Mutating a helical minibinder against a nitrogenase-associated protein

The target is a nitrogenase-associated protein from Uliginosibacterium sp., or possibly one domain of it: MSQITFWEEPGCQTNAKQRGVLTAAGYTVAVRNLLTEPWTELRLLDFLMDLPVRDWFNPNSPRLKSGEIEPGLYDTTAALRAMLADPLLIRRPLIEIGDVRLAGFDLSRIRQILALPEDLVAGSDCSNQKSPCAAA

The starting binder has 94 residues: MSENEEEKILREEYKEQFEKYKAIFDKFKKKIEKSQLKELNEIKEILEKAFAEGASLAKIARLLRLFIMLLLIALERYRKRKGRRRGRRRRRRR

Structure prediction before any mutation:
């Protein structure tokens, strides 16, 4: 059975609900603090590299909401630097399942890797109807 | 068996790609920042071990992509530093 590691922002109710989907399906989830993790560029890139750089960013972070940071203006180099200096910018959650690395709670991608109860299909529209880590 | 032969061919192709980028890394490593050099050596060693242990093609492909992307980031940063140093040098002299 693959162990799941789930990096979240402490106190984030959305992340708590997302990891609850995994535990309700019967998986053991090791929870880590996204903000205090000793990230390196190598470790971040491992999670993020399959996404366009604009999608590496947490849309709910204060600096994105204020317009101080515009993701479309960042290349790979600048994005990694910014995220090491300010982990609030990192798209959350970051999820490790065996050799698979995911950024954001994409239920359809997770179902390709994990067996989840069928009733979660009917209630999984949050990834389709709302942005991942939806802006409230 | 054609499936086993396809895996051997892909593994050899990944190994050739790794050797190509490892040669580029060796050529430019003195120009890479120390923190990035540490990470590049780390992923290089992990990838060498993965090949030696016969790790899955999926794992090797992921690690190889990670090595290549991190190397290209480091070289891009070197190129940008080189341009900035030339600009700073001219301002200092003038």
């Amino acid at each position: 059975m693959s162990q799941i590691t789930f990096w979240e922002e402490p106190g984030c109710q959305t992340n708590a609900k997302q990891r609850g989907v995994l535990t309700a399906a019967g998986y053991t989830v090791a929870v880590r603090n996204l903000l205090t993790e000793p990230w390196t560029e190598l470790r971040l890139l491992d999670f993020l590299m399959d996404l366009p750089v604009r999608d590496w960013f947490n849309p709910n972070s204060p600096r994105l909401k204020s317009g101080e940071i515009e993701p479309g203006l960042y290349d790979t180099t600048a994005a990694l630097r910014a995220m090491l200096a300010d982990p609030l910018l990192i798209r959350r959650p970051l999820i490790e399942i065996g050799d698979v690395r995911l950024a954001g709670f994409d239920l359809s991608r997770i179902r390709q890797i994990l067996a989840l109860p069928e009733d979660l299909v009917a209630g999984s529209d949050c990834s389709n109807q709302k942005s991942p880590c939806a802006a409230a | 068996m054609s499936e086993n032969e396809e895996e051997k061919i892909l593994r050899e192709e990944y190994k050739e790609q790794f050797e190509k980028y490892k040669a580029i890394f060796d050529k430019f490593k003195k120009k890479i920042e120390k923190s990035q050099l540490k990470e590049l050596n780390e992923i290089k060693e992990i990838l060498e071990k993965a090949f030696a242990e016969g790790a899955s093609l999926a794992k090797i492909a992921r690690l190889l992509r990670l090595f290549i992307m991190l190397l290209l980031i480091a070289l891009e940063r070197y190129r940008k530093r080189k341009g900035r140093r030339r600009g700073r040098r001219r301002r200092r002299r003038r």

The site is largely helical. Target L42, L45 and M49 form a hydrophobic patch, with the acidic E41, D46, D50, D75 and D99 around it. Target T40, T76, T77, L80, R81 and R101 complete the surface. The binder lays its third helix across this patch, while its second helix meets target residues 40 to 42.

Every structure and effect described here comes from a computed model of the interface, not from measurement. Each variant is made from, and compared with, the best design so far, called the reference.

(1) K59->F is predicted to be strongly deleterious. Binder K59, in the third helix, rests against target D99, and with phenylalanine there the complex has no reliable model. An aromatic ring with no charge is probably a poor neighbor for a carboxylate.

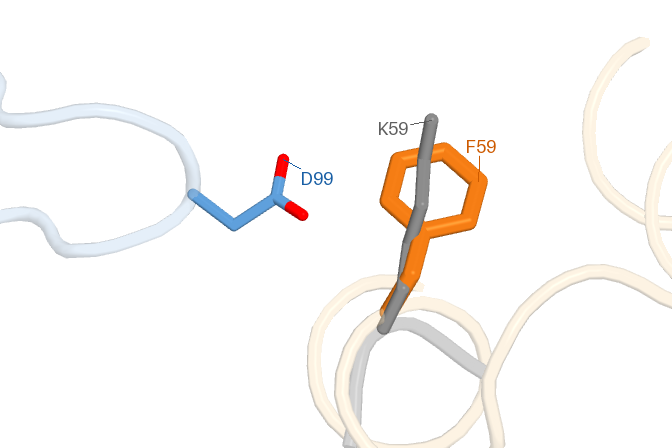
K59->F near target D99, with the variant laid onto the earlier pose and, as in all close-ups, the old side chain gray, the new one orange and target residues blue. Here and below, any dashes link polar atoms that lie close in one sampled model; only those that persist from model to model count as bonds in the text.

(2) With R65->M, predicted binding is much weaker. Binder R65, also in the third helix, lies against target M49, hydrogen bonds to its backbone and forms a salt bridge with target D50. Methionine keeps only the nonpolar contact, and binder R62 also loses its bonds to target D99. The position appears to need a charged tip as well as a greasy stem.

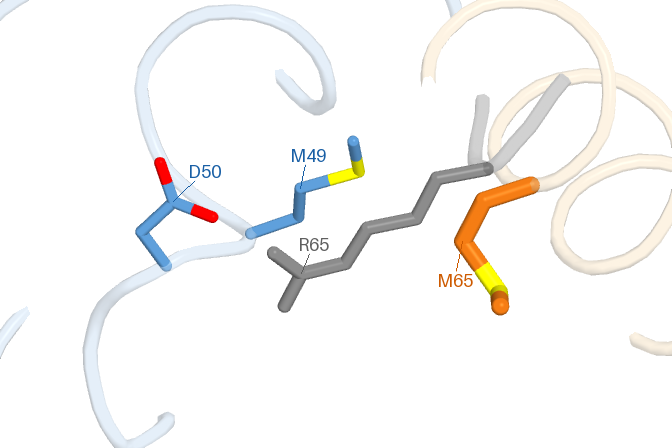
R65->M with target M49 and D50.

(3) K59->R is predicted to be neutral. Arginine keeps the contact with target D99 and adds a salt bridge to it, while binder R62 settles against target R101. Either basic residue seems to suit this spot, but an extra ion pair does not guarantee a gain. The reference keeps lysine.

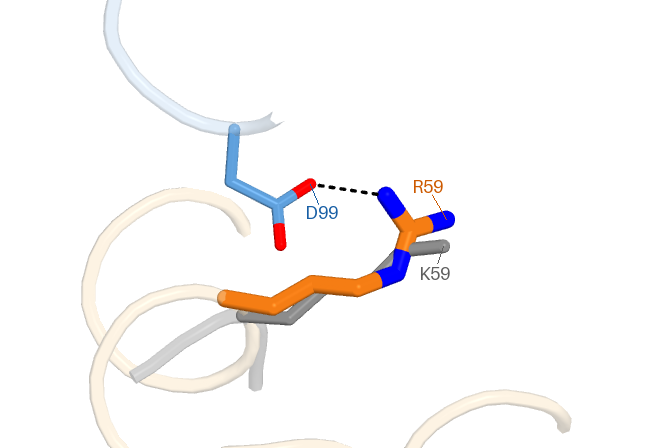
K59->R with target D99.

(4) The calculation strongly disfavors R65->W. No trustworthy pose emerges, so the new contacts cannot be read. Tryptophan offers ample surface for target M49, but it cannot replace the salt bridge to target D50, and its rigid bulk may fit badly.

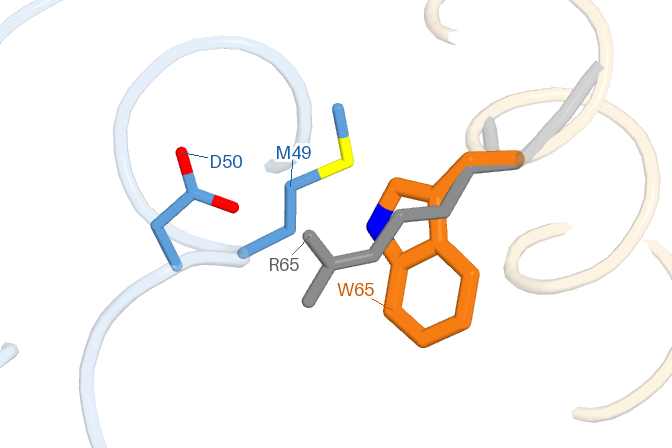
R65->W near target M49 and D50, with the variant laid onto the earlier pose.

(5) E39->M makes predicted binding far weaker. From the second helix, binder E39 hydrogen bonds to target T40 and the backbone of target E41 and L42, and also leans on L42. Methionine merely grazes target E41. Contacts shift elsewhere too: binder S56 gains a hydrogen bond to target D99, but binder R62 loses its salt bridge there and binder L70 leaves target L42. Carboxylates are good partners for exposed backbone NH groups, which probably outweighs the like charge on target E41.

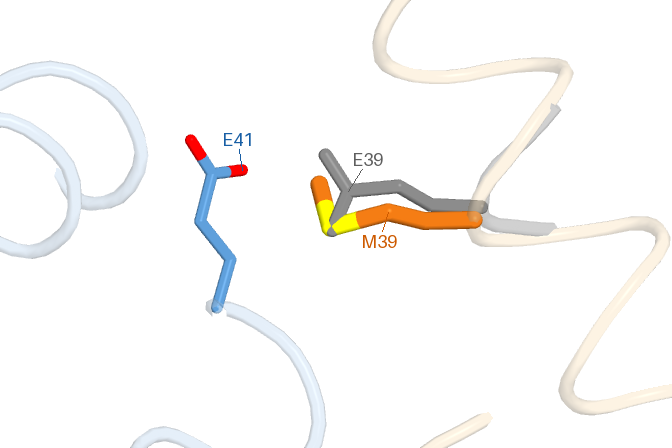
E39->M with target E41, the old binder laid onto the new pose.

(6) L66->K + R77->K is heavily disfavored by the calculation. Binder L66 sits at the center of the patch, touching target L42, L45, D46 and M49. Further along the third helix, binder R77 forms a salt bridge with target E41 and hydrogen bonds to the backbone of target T77. The variant cannot be placed with confidence. Burying a charge at position 66 is the likelier cause, though the two mutations are not separated.

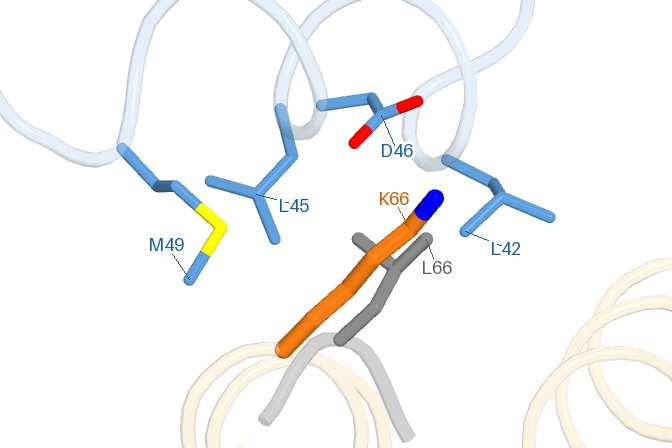
L66->K with target L42, L45, D46 and M49.

(7) For E33->K + R79->E, predicted binding is weaker. Binder E33, in a loop, only brushes target R81, and the lysine has no stable contact. Binder position 79, in the third helix, has none before or after. Losing a distant attraction to target R81 might matter, but the contacts do not explain the result.

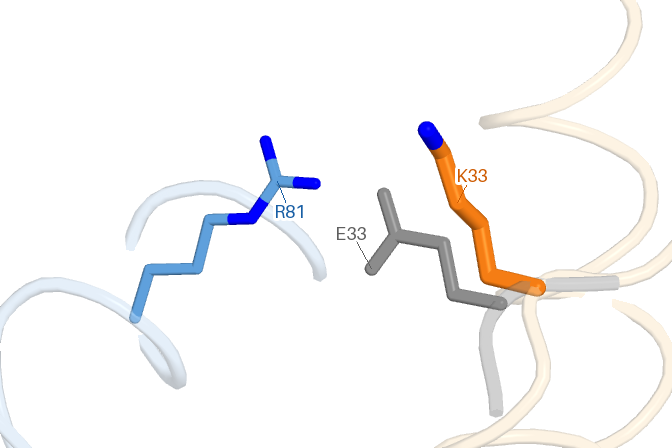
E33->K with target R81.

(8) L70->E + R77->Q is predicted to be highly deleterious. The model finds no dependable pose. Binder L70 covers target L42, so glutamate would bring charge to a hydrophobic surface, while glutamine at binder position 77 cannot form the salt bridge to target E41. Either change could be responsible.

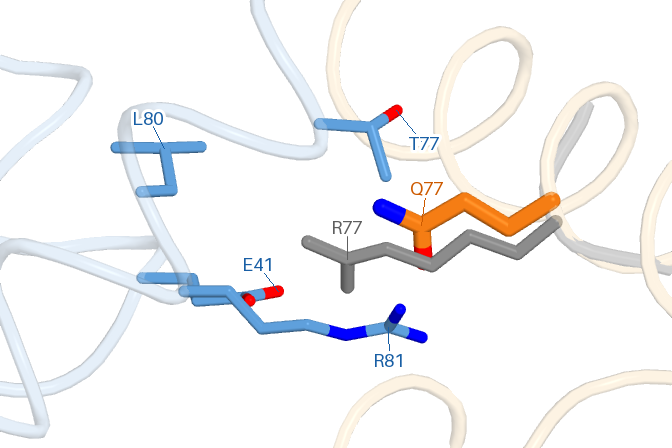
R77->Q near target E41, T77, L80 and R81, with the variant laid onto the earlier pose.

(9) Predicted binding is much weaker with R65->P + E76->Q. Again the binder's placement is uncertain. Glutamine removes the acidic binder E76 from the vicinity of target D75, which should be harmless in principle. Proline, however, gives up the bonds to target M49 and D50 and probably distorts the third helix, making it the more plausible culprit.

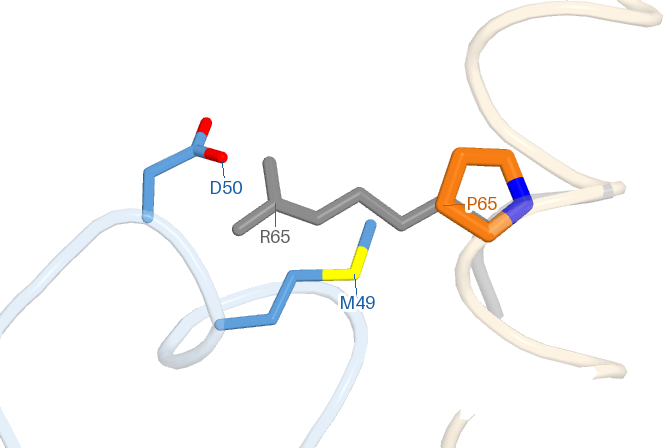
R65->P near target M49 and D50, with the variant laid onto the earlier pose.

(10) The calculation disfavors E42->Q. Binder E42, in the second helix, lies against target L42, whereas glutamine makes no lasting contact. The two side chains are nearly the same size, so the charge may help hold this one in position, although no salt bridge to the target is seen.

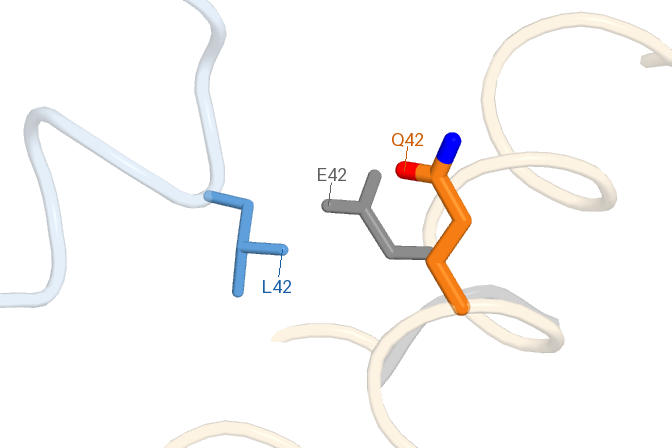
E42->Q with target L42.

(11) Q36->S + R65->K leaves predicted binding about the same. Binder Q36, in the second helix, gives up a marginal touch on target E41. Lysine at 65 retains the packing on target M49 and the salt bridge to target D50. The backbone hydrogen bonds from binder 65 to target M49 and from binder R77 to target T77 both go. Beside variant 2, this suggests that a long, positive side chain is what matters at 65. Neither mutation is kept.

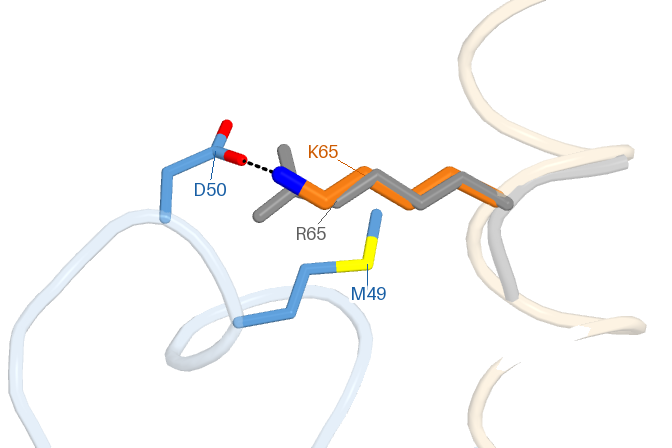
R65->K with target M49 and D50.

(12) L40->V + F51->M is predicted to be beneficial. Both positions are in the binder's second helix, and neither holds a contact with the target before or after. Elsewhere, binder L70 gains contact with target E41, and binder K80 loses its salt bridge to target D75. The smaller side chains may adjust how the binder's helices pack, but this is an inference, and neither mutation can be credited alone. This variant becomes the reference.

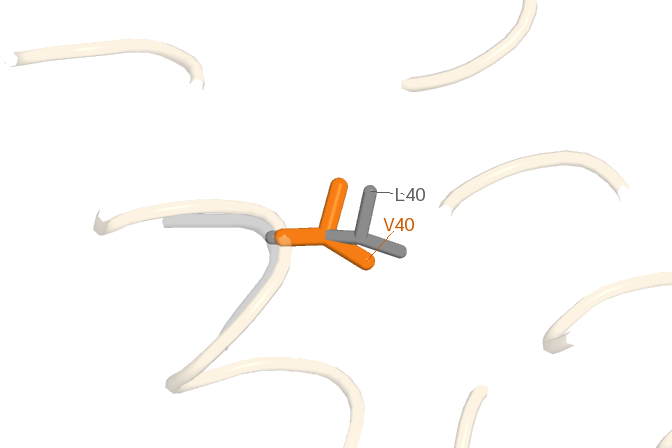
L40->V, with no target residue close enough to be drawn.

(13) With E42->D, predicted binding is far weaker. Aspartate keeps the charge but is one carbon shorter, and it no longer reaches target L42. Binder E39 also loses its hydrogen bond to the backbone of target E41, although binder I73 gains contact with target T77. Negative charge alone is evidently not enough at 42.

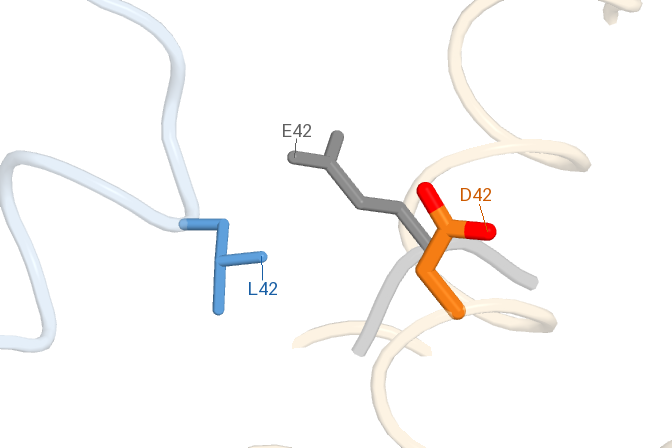
E42->D with target L42.

(14) L66->E + R77->H is strongly disfavored by the calculation. No credible complex results. Glutamate would sit among target L42, L45 and M49 and beside the acidic D46, while the shorter, mostly neutral histidine is a poor salt-bridge partner for target E41. As in variant 6, the individual effects are unknown.

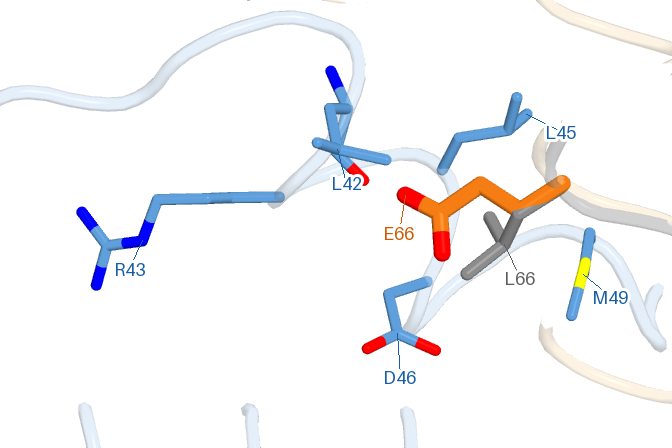
L66->E near target L42, R43, L45, D46 and M49, with the variant laid onto the earlier pose.

(15) L70->F + E76->P is predicted to be deleterious. Phenylalanine keeps the leucine's contacts with target E41 and L42 and extends to target L45. Binder position 76 has no stable contact on either side of the change. Binder Q36 gains a hydrogen bond to target E41, but binder E39 loses its bond to that residue's backbone and binder E42 leaves target L42. The ring may crowd the second helix, or the proline may bend the third.

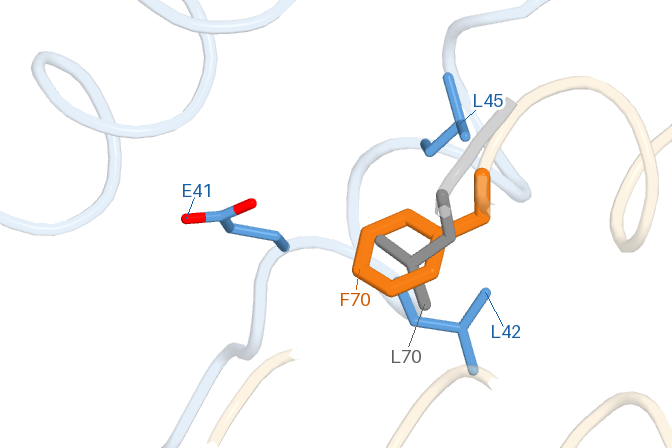
L70->F with target E41, L42 and L45.

(16) I73->L gives stronger predicted binding. Both residues rest on target T76, so the visible changes lie elsewhere. Binder R77 gains a hydrogen bond to target T77, binder K80 recovers its salt bridge to target D75, and binder R62 packs against target R101. Binder M69 and L70 lose contact with target L45 and E41, respectively. Leucine suits a helix better than the beta-branched isoleucine and may seat this end of the third helix more comfortably. The mutation joins the reference.

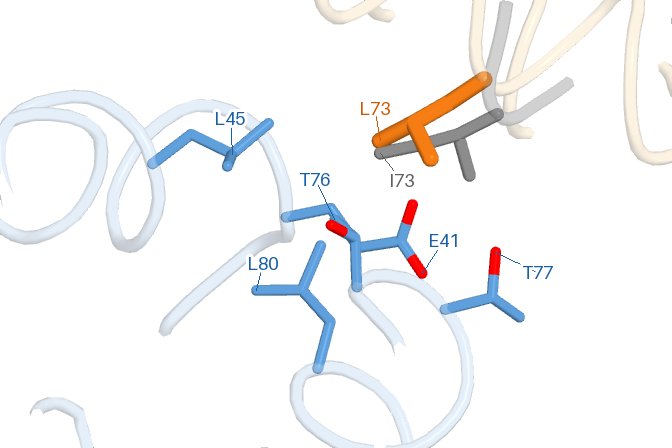
I73->L with target E41, L45, T76, T77 and L80.

(17) The calculation heavily disfavors K30->D + E42->D. Binder position 30, in the first helix, stays clear of the target. Aspartate at 42 again falls short of target L42, and binder E39 loses its hydrogen bond to the backbone of that leucine. Binder R77 also loses its hydrogen bond to target T77. Given variant 13, the shortening at 42 could account for the whole effect.

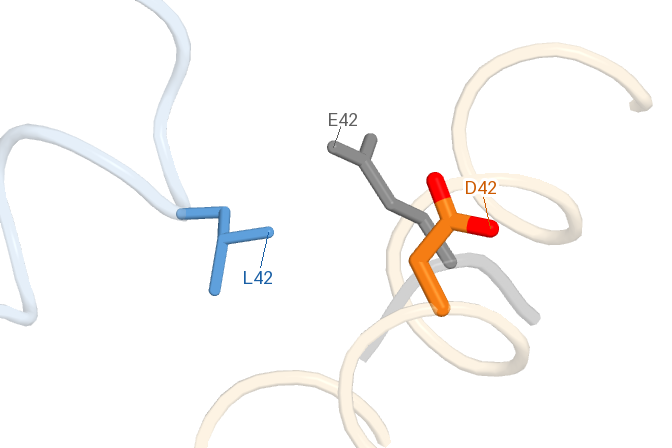
E42->D with target L42.

(18) Predicted binding is weaker with R86->T. Neither residue makes steady contact from this position in the binder's basic tail. Binder K59 gains a salt bridge to target D99, while binder K80 loses its bridge to target D75 and binder R62 leaves target R101. Less positive charge facing an acidic site is a possible reason, but no direct contact explains the result.

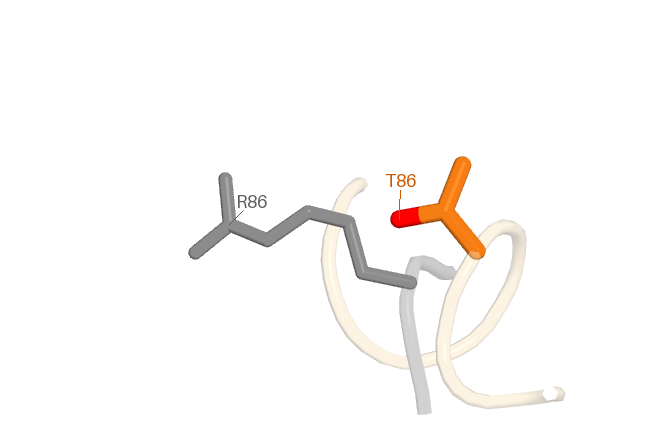
R86->T, with no target residue close enough to be drawn.

(19) E42->K is predicted to be deleterious. Lysine is long enough to keep the contact with target L42, so the contacts do not account for the loss. Together with the glutamine and aspartate results, this suggests that binder position 42 benefits from both length and negative charge. The reference is unchanged.

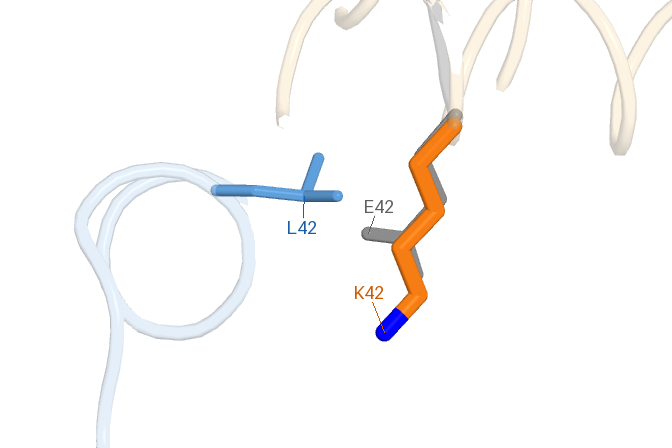
E42->K with target L42.

The best design overall is variant 16, which carries L40->V + F51->M + I73->L. It has a confidently modelled interface and stronger predicted binding than the start.

Its sequence is: MSENEEEKILREEYKEQFEKYKAIFDKFKKKIEKSQLKEVNEIKEILEKAMAEGASLAKIARLLRLFIMLLLLALERYRKRKGRRRGRRRRRRR

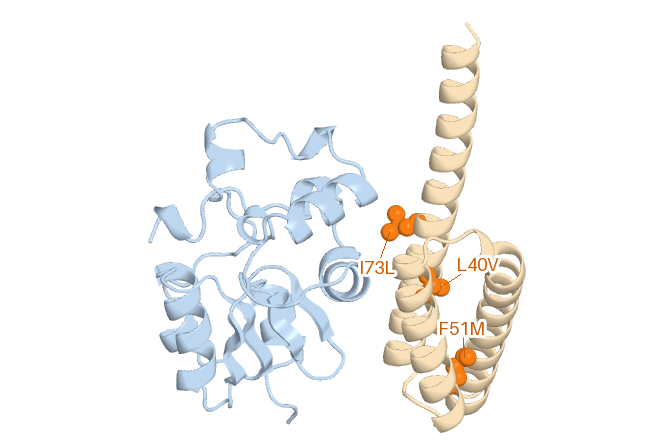
The final complex, with the target pale blue, the binder pale orange and the side chains that differ from the start as orange spheres.

For this target, the predictions favor a hydrophobic center with mostly basic residues around it. Binder I43, L66, M69 and L70 cover target L42, L45 and M49, and leucine is preferred to isoleucine at binder 73, against target T76. Binder 59 and 65 do well with lysine or arginine, facing target D99 and D50. Binder R62, R77 and K80 pair with target D46 and D99, E41, and D75, respectively, though none is mutated alone. In the second helix, glutamate is favored at binder 39, for hydrogen bonds to target T40 and the adjoining backbone, and at binder 42, against target L42. The pair V40 and M51 is also favored within the binder, despite making no steady target contact.

The predictions argue against hydrophobic replacements at binder 39, 59 or 65, and against shortening, neutralizing or reversing the charge of binder E42. Charges at binder 66 or 70, substitutions of binder R77 and prolines in the third helix also look risky, although that evidence comes only from paired mutations.